# Questions at an Interface: A Nanobody Against a Nucleotidyl Transferase Domain Protein

The target is a polymerase nucleotidyl transferase domain-containing protein from unclassified Bacteroidota.

Target sequence: MRIFDLIVILTLESKDKILNQIRTSVLEILPGSEIILFGSRARNDADDSSDYDLLIILNSSLHSAERLKFQALIRKKLAVQNILADIIVQSRSDIELKKNLPGHIVRSALKEGVSV

Starting nanobody, numbered sequentially like the target: QVQLQESGGGLVQPGGSLRLSCAASGTNVSLYAMGWYRQAPGKERELVASIRSPYNINYAESVEGRFTISRDNVKNTLYLQMNSLKPEDTAMYYCRDEFHDSWGQGTQVTVSS

Computed backbone of the complex, before any changes:
């Protein structure tokens, strides 16, 4: 096995571990949610200092206070694991309203995002 | 270790339909970017369809409107529904896990009268 091959393998394993930590952490707080990674990490143009931009989609509607509470809880849980994340929690009905709004972050997140 | 097994290819007349399946193990088709590629004799392998999320699905221009990529989390299987098939769609079709850069063995699709 060449050194280049080992570097590629170790890099993929590290990215897989971080995504699994994100998935596990989010689902512990919001079971049944969908998780979309967007931004520079989804485009593969991030450096190691870039935040993970996460759109979390729920089937249930949330009041603004509940949404902010879950965003803070998830961000804190990830920070303990040295994962810096920007969290946007939206209901599926919010997604339907916002996905076609020009300039809205939800539209951008859905167009470039990858499942986590 | 990711393993991908394609099936559902075959011989079909122009205008016909086929549904390709890609059974996966060692990965999760709903949690990682997945794609279908094809390679015709003497040609380079080309992207046919990709699904990065339920909201980020892309098709090659030549198949848009005729093919549909989808995935089944319960069966851990990626699908390609191929409608209105043309002789130009004749190729070996491959499933790919984009994140792990893993390929299946391929399934042959032949569209001919």
């Amino acid at each position: 096995m060449r050194i280049f091959d080992l570097i590629v393998i170790l890099t993929l394993e590290s990215k897989d571990k971080i995504l699994n930590q994100i998935r596990t952490s989010v689902l512990e707080i919001l079971p049944g949610s969908e998780i979309i990674l967007f931004g520079s990490r989804a485009r593969n143009d991030a450096d190691d200092s870039s935040d993970y931009d996460l759109l979390i989609i729920l089937n249930s509607s949330l009041h603004s206070a509940e949404r902010l509470k879950f965003q803070a809880l998830i961000r804190k849980k990830l920070a303990v694991q040295n994962i810096l994340a920007d969290i946007i929690v939206q209901s599926r009905s919010d997604i339907e309203l916002k996905k076609n709004l020009p300039g809205h972050i939800v539209r951008s997140a859905l167009k470039e995002g990858v499942s986590v | 270790q990711v393993q991908l097994q394609e099936s559902g290819g075959g011989l079909v007349q122009p205008g016909g339909s086929l549904r390709l399946s890609c059974a996966a193990s060692g990965t999760n088709v709903s949690l990682y970017a997945m794609g279908w590629y094809r390679q015709a004799p003497g040609k380079e392998r080309e992207l046919v369809a990709s699904i990065r999320s339920p909201y980020n699905i892309n098709y090659a221009e030549s198949v848009e409107g005729r093919f549909t990529i989808s995935r089944d989390n319960v069966k851990n299987t990626l699908y390609l529904q191929m409608n209105s098939l043309k002789p130009e769609d004749t190729a070996m079709y491959y499933c790919r896990d984009e994140f792990h850069d893993s390929w299946g063995q391929g399934t042959q699709v032949t569209v001919s009268s």

Every structure and every binding outcome below comes from a structure prediction model; nothing here has been measured in an assay.

## The middle of CDR2 and the tip of CDR1

Q: What happens to binding if we go with Tyr55 to Ile? In the starting design, our first working design, Tyr55 in CDR2 hydrogen-bonds to the target's Glu34 and Arg92 and packs against Glu34, Ile36, Ile57 and Leu110.

A: Binding is predicted to get weaker, so Tyr55 stays. The model offers no dependable placement for Ile55. A likely reason is that isoleucine can still pack on greasy neighbors but has no side-chain group to hydrogen-bond with Glu34 or Arg92.

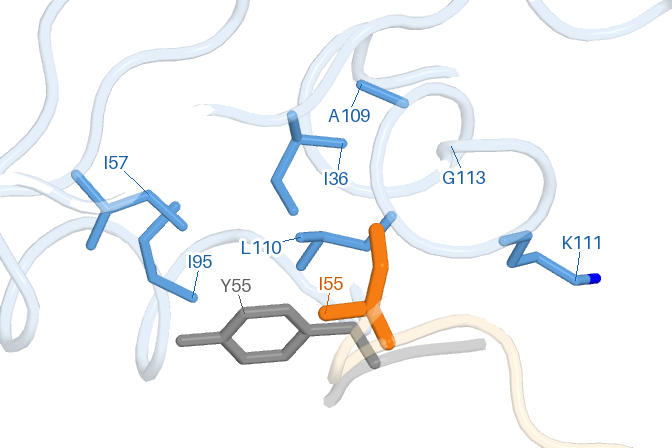
Tyr55 to Ile laid onto the earlier design's pose, near target residues Ile36, Ile57, Ile95 and Leu110; old side chain gray, new one orange, target blue. Each close-up shows one of several predicted models, with close polar atoms joined by dashes; the discussion ignores those that don't recur across predictions.

Q: Suppose Tyr32 to Trp were introduced into the binder. What would happen to its binding? Tyr32, in CDR1, hydrogen-bonds to the target's Asp16.

A: It would likely improve, and by a large predicted margin, so Trp32 joins the working design. The bond to Asp16 goes; Trp32 packs on Leu19 and its backbone pairs with that of Ser115. Tryptophan's larger aromatic surface probably suits this partly greasy spot.

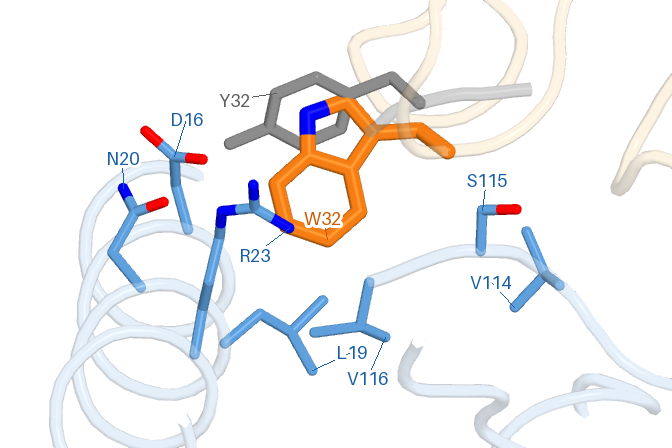
Tyr32 to Trp, with target residues Asp16, Leu19, Val114 and Ser115 among those drawn.

Q: I would like to ask, if you don't mind, whether Ser53 to Asn together with Tyr55 to Gly is bad news for the binding of the binder. Ser53 packs on the target's Val114, while Tyr55 has the contacts described above.

A: Yes, it's bad news: the predicted loss is large, and neither substitution is kept. No trustworthy pose emerges. Glycine has no side chain to replace tyrosine's contacts, which may matter here, but the pair can't be separated.

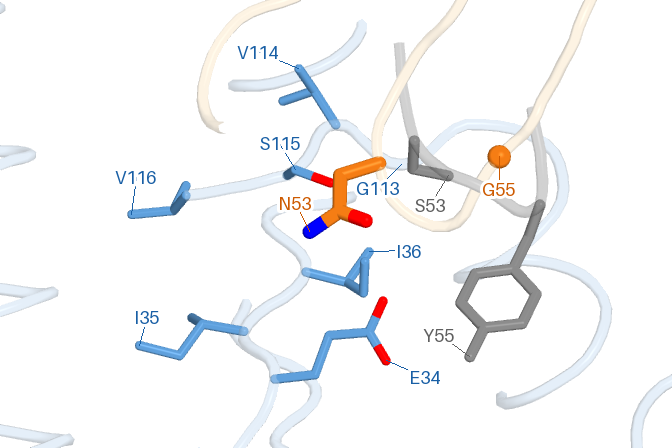
Ser53 to Asn and Tyr55 to Gly laid onto the earlier design's pose, near target residues Glu34, Ile36, Gly113 and Val114.

## Position 32 and its neighbors

Q: Is binding to the target preserved, improved, or reduced following Ser30 to Gly with Trp32 to Phe? Ser30 only grazes the target's Ser115; Trp32 packs on Leu19 and pairs backbone to backbone with Ser115.

A: Reduced, and heavily, according to the model. The working design is unchanged. The new residues can't be placed with confidence, so the contacts explain little, and this variant alone doesn't show which substitution does the harm.

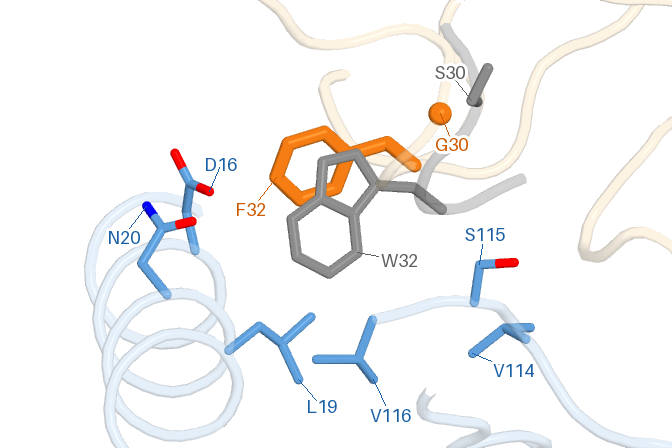
Ser30 to Gly and Trp32 to Phe, with target residues Leu19, Asn20, Ser115 and Val116 among those drawn.

Q: What happens to binding if we go with Trp32 to Phe alone, leaving Ser30 in place? The tryptophan's contacts are the same as before: Leu19 and the backbone of Ser115.

A: Binding gets much weaker in the prediction, so Trp32 stays. This substitution is therefore enough by itself to cause a large loss. Phenylalanine is aromatic too, but smaller, and probably fills the site less well. Its pose is again uncertain.

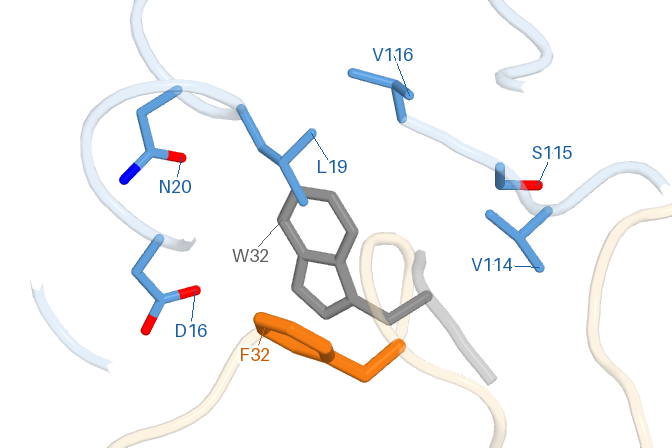
Trp32 to Phe, with target residues Asp16, Leu19, Val114 and Ser115 among those drawn.

Q: Suppose Trp32 to Tyr and Asn56 to Tyr were introduced into the binder. What would happen to its binding? Asn56, in CDR2, uses its side chain to hydrogen-bond to the backbone of the target's Lys111 and Gly113.

A: It would probably weaken, with a large predicted drop, and both substitutions are dropped. Tyr32 bonds to Asp16, packs on Leu19 and keeps the Ser115 backbone pairing. Tyr56 packs on Lys111 but loses both backbone bonds. Going back to tyrosine at 32 undoes an earlier gain, so the share due to Tyr56 is unclear.

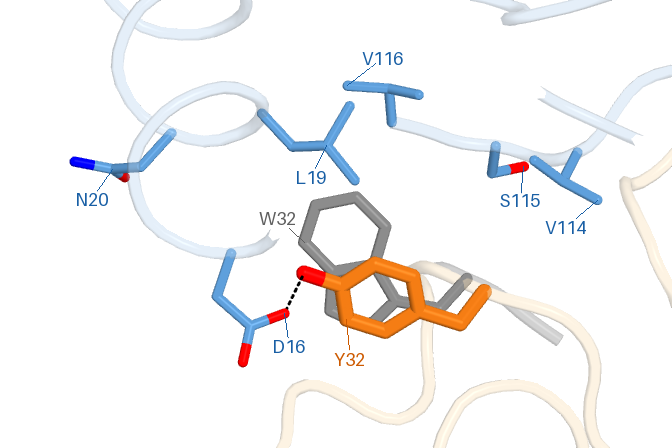
Trp32 to Tyr, with target residues Asp16, Leu19, Val114 and Ser115 among those drawn.

## Where CDR1 meets CDR3

Q: I would like to ask, if you don't mind, whether Asn28 to Tyr, Leu31 to Met and Phe99 to Arg are bad news for the binding of the binder. Asn28 has no steady contact. Leu31 packs on the target's Arg23 and Val116, and Phe99, in CDR3, on Lys15, Asp16 and Leu19.

A: No, it's good news: binding is predicted to improve, and all three are carried forward. Arg99 forms a salt bridge with Asp16 and packs on Leu19. Met31 adds Leu19 and Asn20 to its contacts, and Tyr28 grazes Asn20. Ser30 now bonds to Arg23 and His100 to Asp16. Pairing opposite charges at Asp16 is a plausible benefit, but the three arrived together.

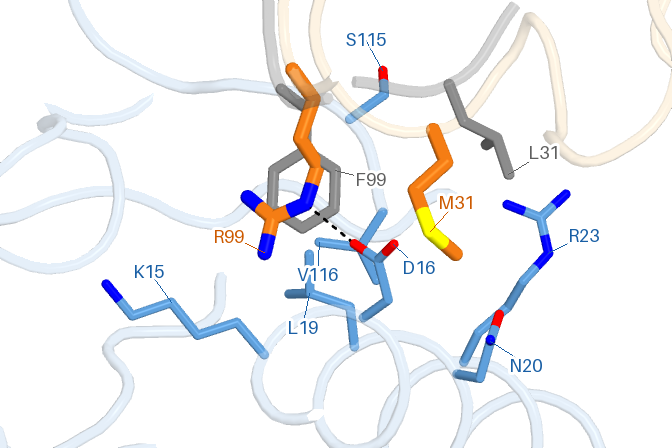
Leu31 to Met and Phe99 to Arg, with target residues Lys15, Asp16, Leu19 and Arg23 among those drawn.

Q: Is binding to the target preserved, improved, or reduced following Trp32 to Phe in this updated working design? Trp32 now packs on the target's Leu19, Leu37, Ala42 and Val114, and still pairs with the Ser115 backbone.

A: Reduced, again by a large predicted margin, so Trp32 remains. Phe32 keeps only Leu19, and Arg99 stops packing there. The smaller ring probably can't cover the same greasy surface.

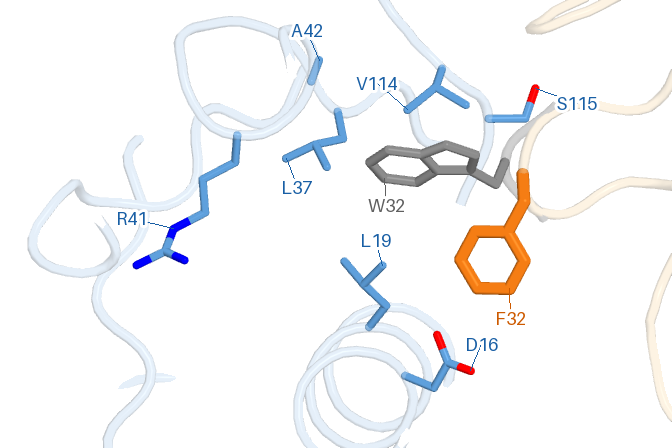
Trp32 to Phe, with target residues Leu19, Leu37, Ala42 and Val114 among those drawn.

Q: What happens to binding if we go with Ala33 to Asp? Ala33, in CDR1, brushes against the target's Val114.

A: Binding gets weaker in the prediction, and Ala33 is kept. Asp33 also just brushes Val114. Nearby, Ser30 loses its bond to Arg23 and Met31 its packing on Arg23 and Val116, while Trp32, Arg52 and Ser53 each gain a contact. A charged group beside a greasy valine is a possible cost.

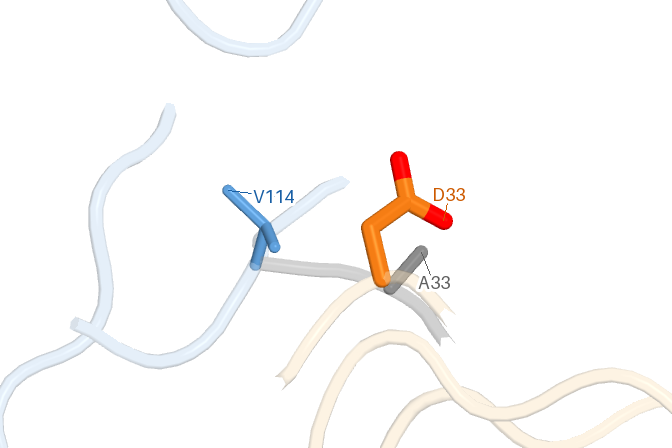
Ala33 to Asp, with target residue Val114.

## CDR2 and the flanks of the site

Q: Suppose Tyr28 to Arg and Ser53 to Asn were introduced into the binder. What would happen to its binding? Tyr28 grazes the target's Asn20; Ser53 makes only light contact with Ile36, Leu110, Gly113, Val114 and Ser115.

A: It would likely improve, the model predicts, and both join the working design. Asn53 packs on Ile36, and its side chain bonds to the backbone of Leu110 and Gly113. Arg28 bonds to Asn20, despite sitting near the like-charged Arg23. Asparagine's polar side chain probably suits exposed backbone, though the two gains can't be divided.

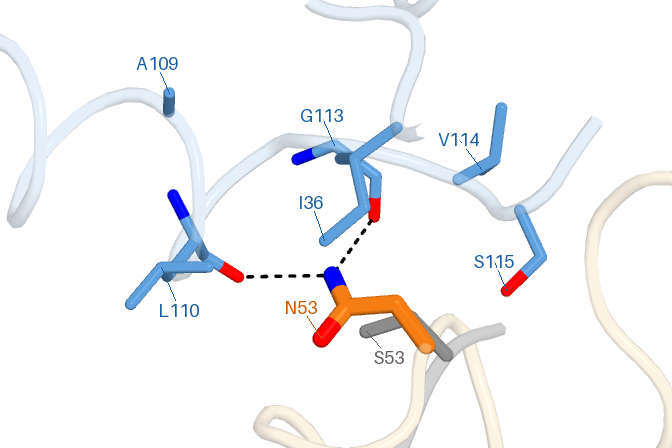
Ser53 to Asn, with target residues Ile36, Leu110, Gly113 and Val114 among those drawn.

Q: I would like to ask, if you don't mind, whether Arg28 to Tyr, Asn53 to Ile and Arg99 to Thr are bad news for the binding of the binder. Arg28 and Asn53 have the contacts just described; Arg99 packs on the target's Leu12 and Asp16 and forms a salt bridge with Asp16.

A: Yes, it's bad news, with a large predicted loss, and none is kept. The model leaves the new side chains unresolved. Threonine has no charge to pair with Asp16, a likely cost, but blame can't be assigned among the three.

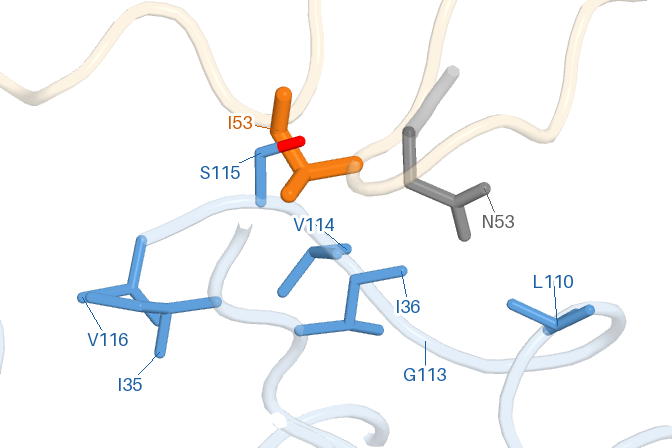
Asn53 to Ile laid onto the earlier design's pose, near target residues Ile36, Leu110, Gly113 and Val114.

Q: Is binding to the target preserved, improved, or reduced following Trp32 to Tyr, made alone? Trp32 packs on the target's Leu19, Leu37, Ala42 and Val114, with the Ser115 backbone pairing.

A: Reduced, the model predicts, so Trp32 stays. Tyr32 keeps Leu19, Val114 and the backbone pairing but loses Leu37 and Ala42, and Arg99 no longer packs on Asp16. Tyrosine's smaller ring system probably covers less of the greasy patch.

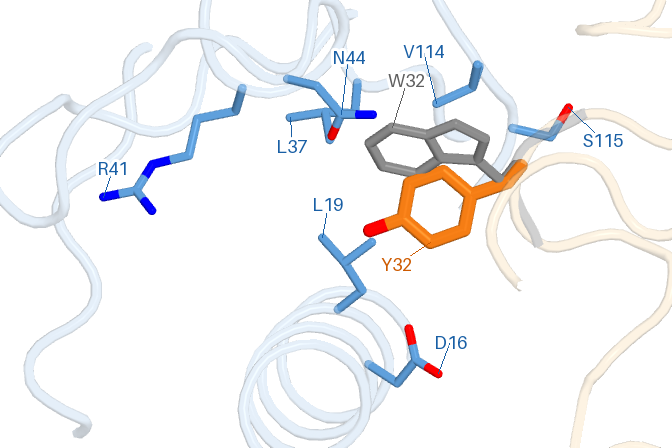
Trp32 to Tyr, with target residues Leu19, Leu37, Asn44 and Val114 among those drawn.

Q: What happens to binding if we go with Ser30 to Trp, Asn56 to Gly and Arg99 to Ile? Ser30 lightly touches the target's Arg23, Ser115 and Val116; Asn56 bonds to the backbone of Leu110 and Lys111; Arg99 holds Asp16.

A: Binding gets much weaker in the prediction, and all three are rejected. No reliable interface is left to inspect. Isoleucine can't form a salt bridge and glycine has no side chain to bond with, so either may contribute.

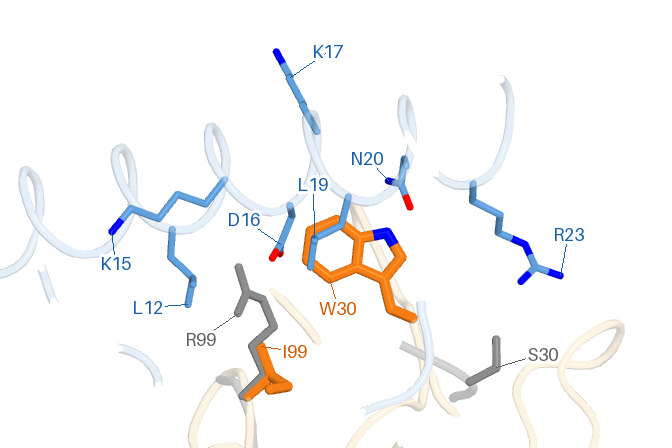
Ser30 to Trp and Arg99 to Ile laid onto the earlier design's pose, near target residues Leu12, Asp16, Leu19 and Arg23.

Q: Suppose Ser30 to His and Tyr55 to Glu were introduced into the binder. What would happen to its binding? Ser30's touch is light; Tyr55 packs on the target's Ile57, Ile95 and Leu110 and bonds to Arg92.

A: It would probably weaken, by a large predicted amount, and the working design stands. The new contacts are too uncertain to read. A negative charge among greasy residues is a likely problem, even with Arg92 close by, though His30 came along too.

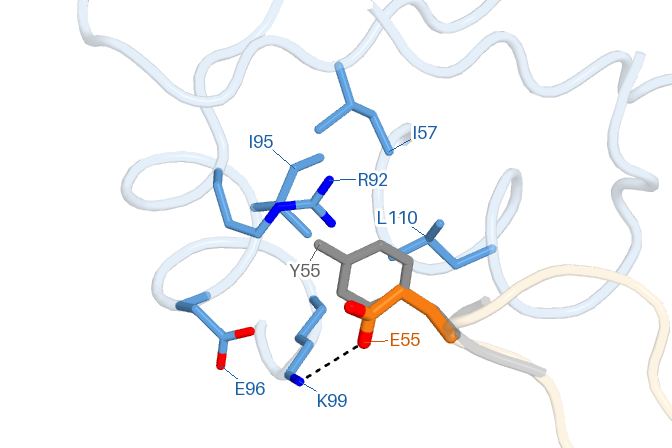
Tyr55 to Glu, with target residues Ile57, Arg92, Ile95 and Leu110 among those drawn.

Q: I would like to ask, if you don't mind, whether Arg28 to Asp, Ser30 to Glu and Ala33 to Leu are bad news for the binding of the binder. Arg28 bonds to the target's Asn20 near Arg23, Ser30 touches lightly, and Ala33 has no steady contact.

A: Yes, it's bad news, with a large predicted loss; none is adopted. Asp28 does form a salt bridge with Arg23, while Glu30 and Leu33 touch much as their predecessors did. Met31 and Arg99 lose packing on Asp16, and Asn56 loses a bond to the Leu110 backbone. These contacts don't fully explain so large a drop.

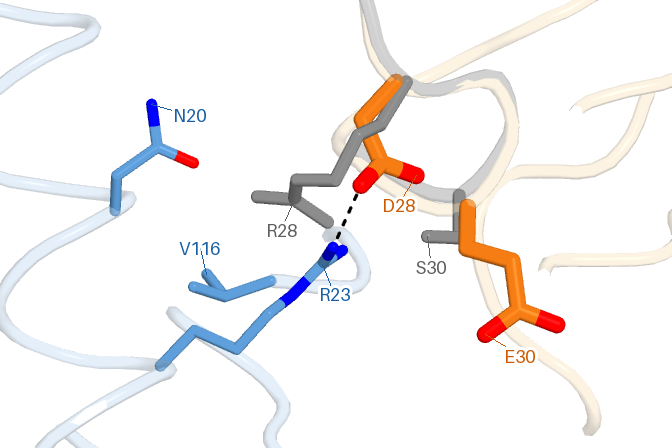
Arg28 to Asp and Ser30 to Glu, with target residues Asn20, Arg23 and Val116.

Q: Is binding to the target preserved, improved, or reduced following Ser30 to Asp with Asn53 to Val? Asn53 packs on the target's Ile36 and bonds to the backbone of Leu110 and Gly113.

A: Reduced, and strongly, by the model's estimate; Ser30 and Asn53 remain. The variant yields no settled pose. Valine's side chain can't replace asparagine's hydrogen bonds, a plausible cause, but Asp30 may share it.

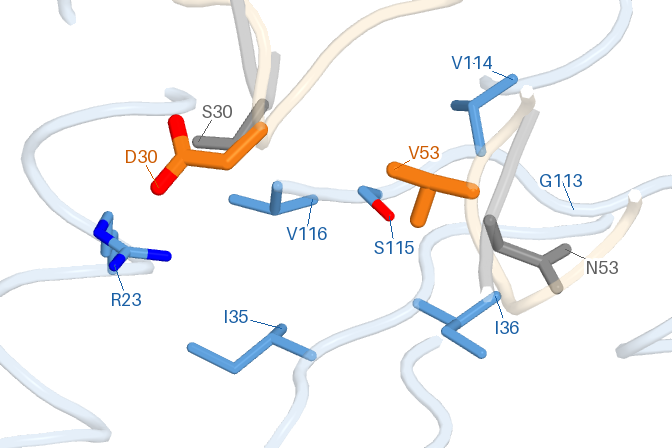
Ser30 to Asp and Asn53 to Val laid onto the earlier design's pose, near target residues Arg23, Ile36, Gly113 and Val114.

Q: What happens to binding if we go with Arg52 to Thr, Tyr55 to Gln and Asn56 to Trp? Arg52 packs on the target's Val114, bonds through its side chain to the Glu112 backbone, and pairs backbone to backbone with Ser115. Tyr55 and Asn56 keep the contacts already given.

A: Binding gets much weaker in the prediction, and the three are discarded. Their placement is unclear. Glutamine is polar but lacks an aromatic ring to pack on Ile57, Ile95 and Leu110, one likely cost among several.

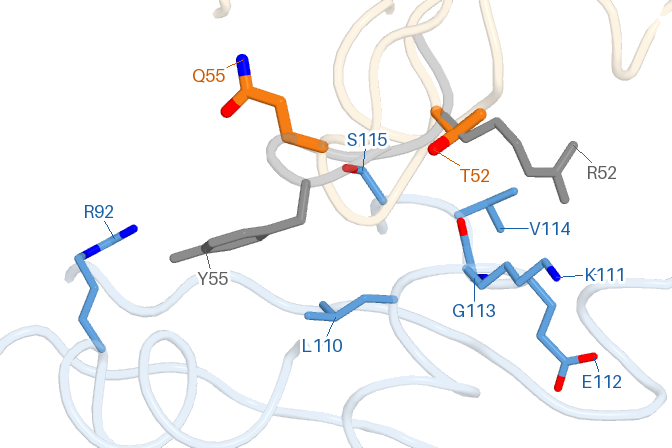
Arg52 to Thr and Tyr55 to Gln laid onto the earlier design's pose, near target residues Arg92, Leu110, Glu112 and Val114.

Q: Suppose Arg28 to Ile and Arg99 to Asn were introduced into the binder. What would happen to its binding? Arg28 bonds to the target's Asn20; Arg99 forms the salt bridge with Asp16.

A: It would probably weaken, with a large predicted loss, and both arginines stay. Ile28 packs on Glu13 and Asp16, but Asn99 finds no steady contact. Met31 loses Asp16 and Leu19, and Trp32 loses Leu37. Uncharged asparagine can't replace the salt bridge, probably part of the cost.

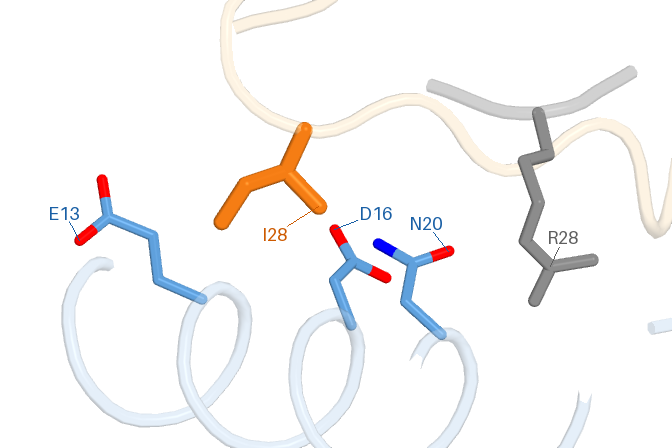
Arg28 to Ile, with the old binder laid onto the new pose, near target residues Glu13, Asp16 and Asn20.

## The final design

The best design overall is the working design carrying Asn28 to Arg, Leu31 to Met, Tyr32 to Trp, Ser53 to Asn and Phe99 to Arg. Its binding is predicted to be far better than the starting design's.

Final sequence: QVQLQESGGGLVQPGGSLRLSCAASGTRVSMWAMGWYRQAPGKERELVASIRNPYNINYAESVEGRFTISRDNVKNTLYLQMNSLKPEDTAMYYCRDERHDSWGQGTQVTVSS

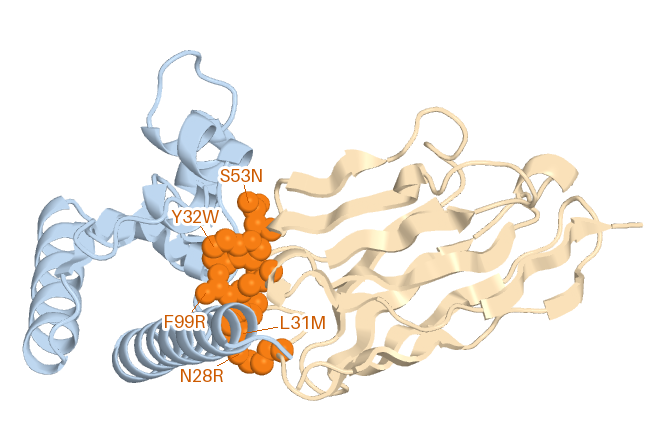
The whole final complex, target pale blue and binder pale orange, with the side chains that differ from the start as orange spheres.

## What this target wants from a binder

The predictions favor a large aromatic at position 32, and specifically tryptophan, over Leu19, Leu37, Ala42 and Val114. This is the best-supported lesson: phenylalanine and tyrosine each fall short when tried alone.

Position 55 favors tyrosine, which combines packing with a hydrogen bond to Arg92. Isoleucine alone is worse, and glycine, glutamate and glutamine all appear in losing combinations.

Position 99 favors a positive charge facing Asp16. Threonine, isoleucine and asparagine all accompany large losses, though never alone.

Positions 53 and 56 seem to want asparagine, whose side chain reaches the target's backbone around Leu110 to Gly113. Greasy replacements at 53, and tyrosine, glycine or tryptophan at 56, occur only in losing combinations, so their individual costs are unknown. Arg52 looks useful for similar reasons, on thinner evidence.

Arginine at 28 and methionine at 31 arrived with other gains, so their own value is unproven. Small residues look safest at 30 and 33: aspartate at 33 is worse alone, while the larger or charged replacements at 30 were only tested in company.

Above all, the predictions advise against shrinking Trp32, stripping Tyr55 of its ring or its polar group, or leaving Asp16 without a positively charged partner.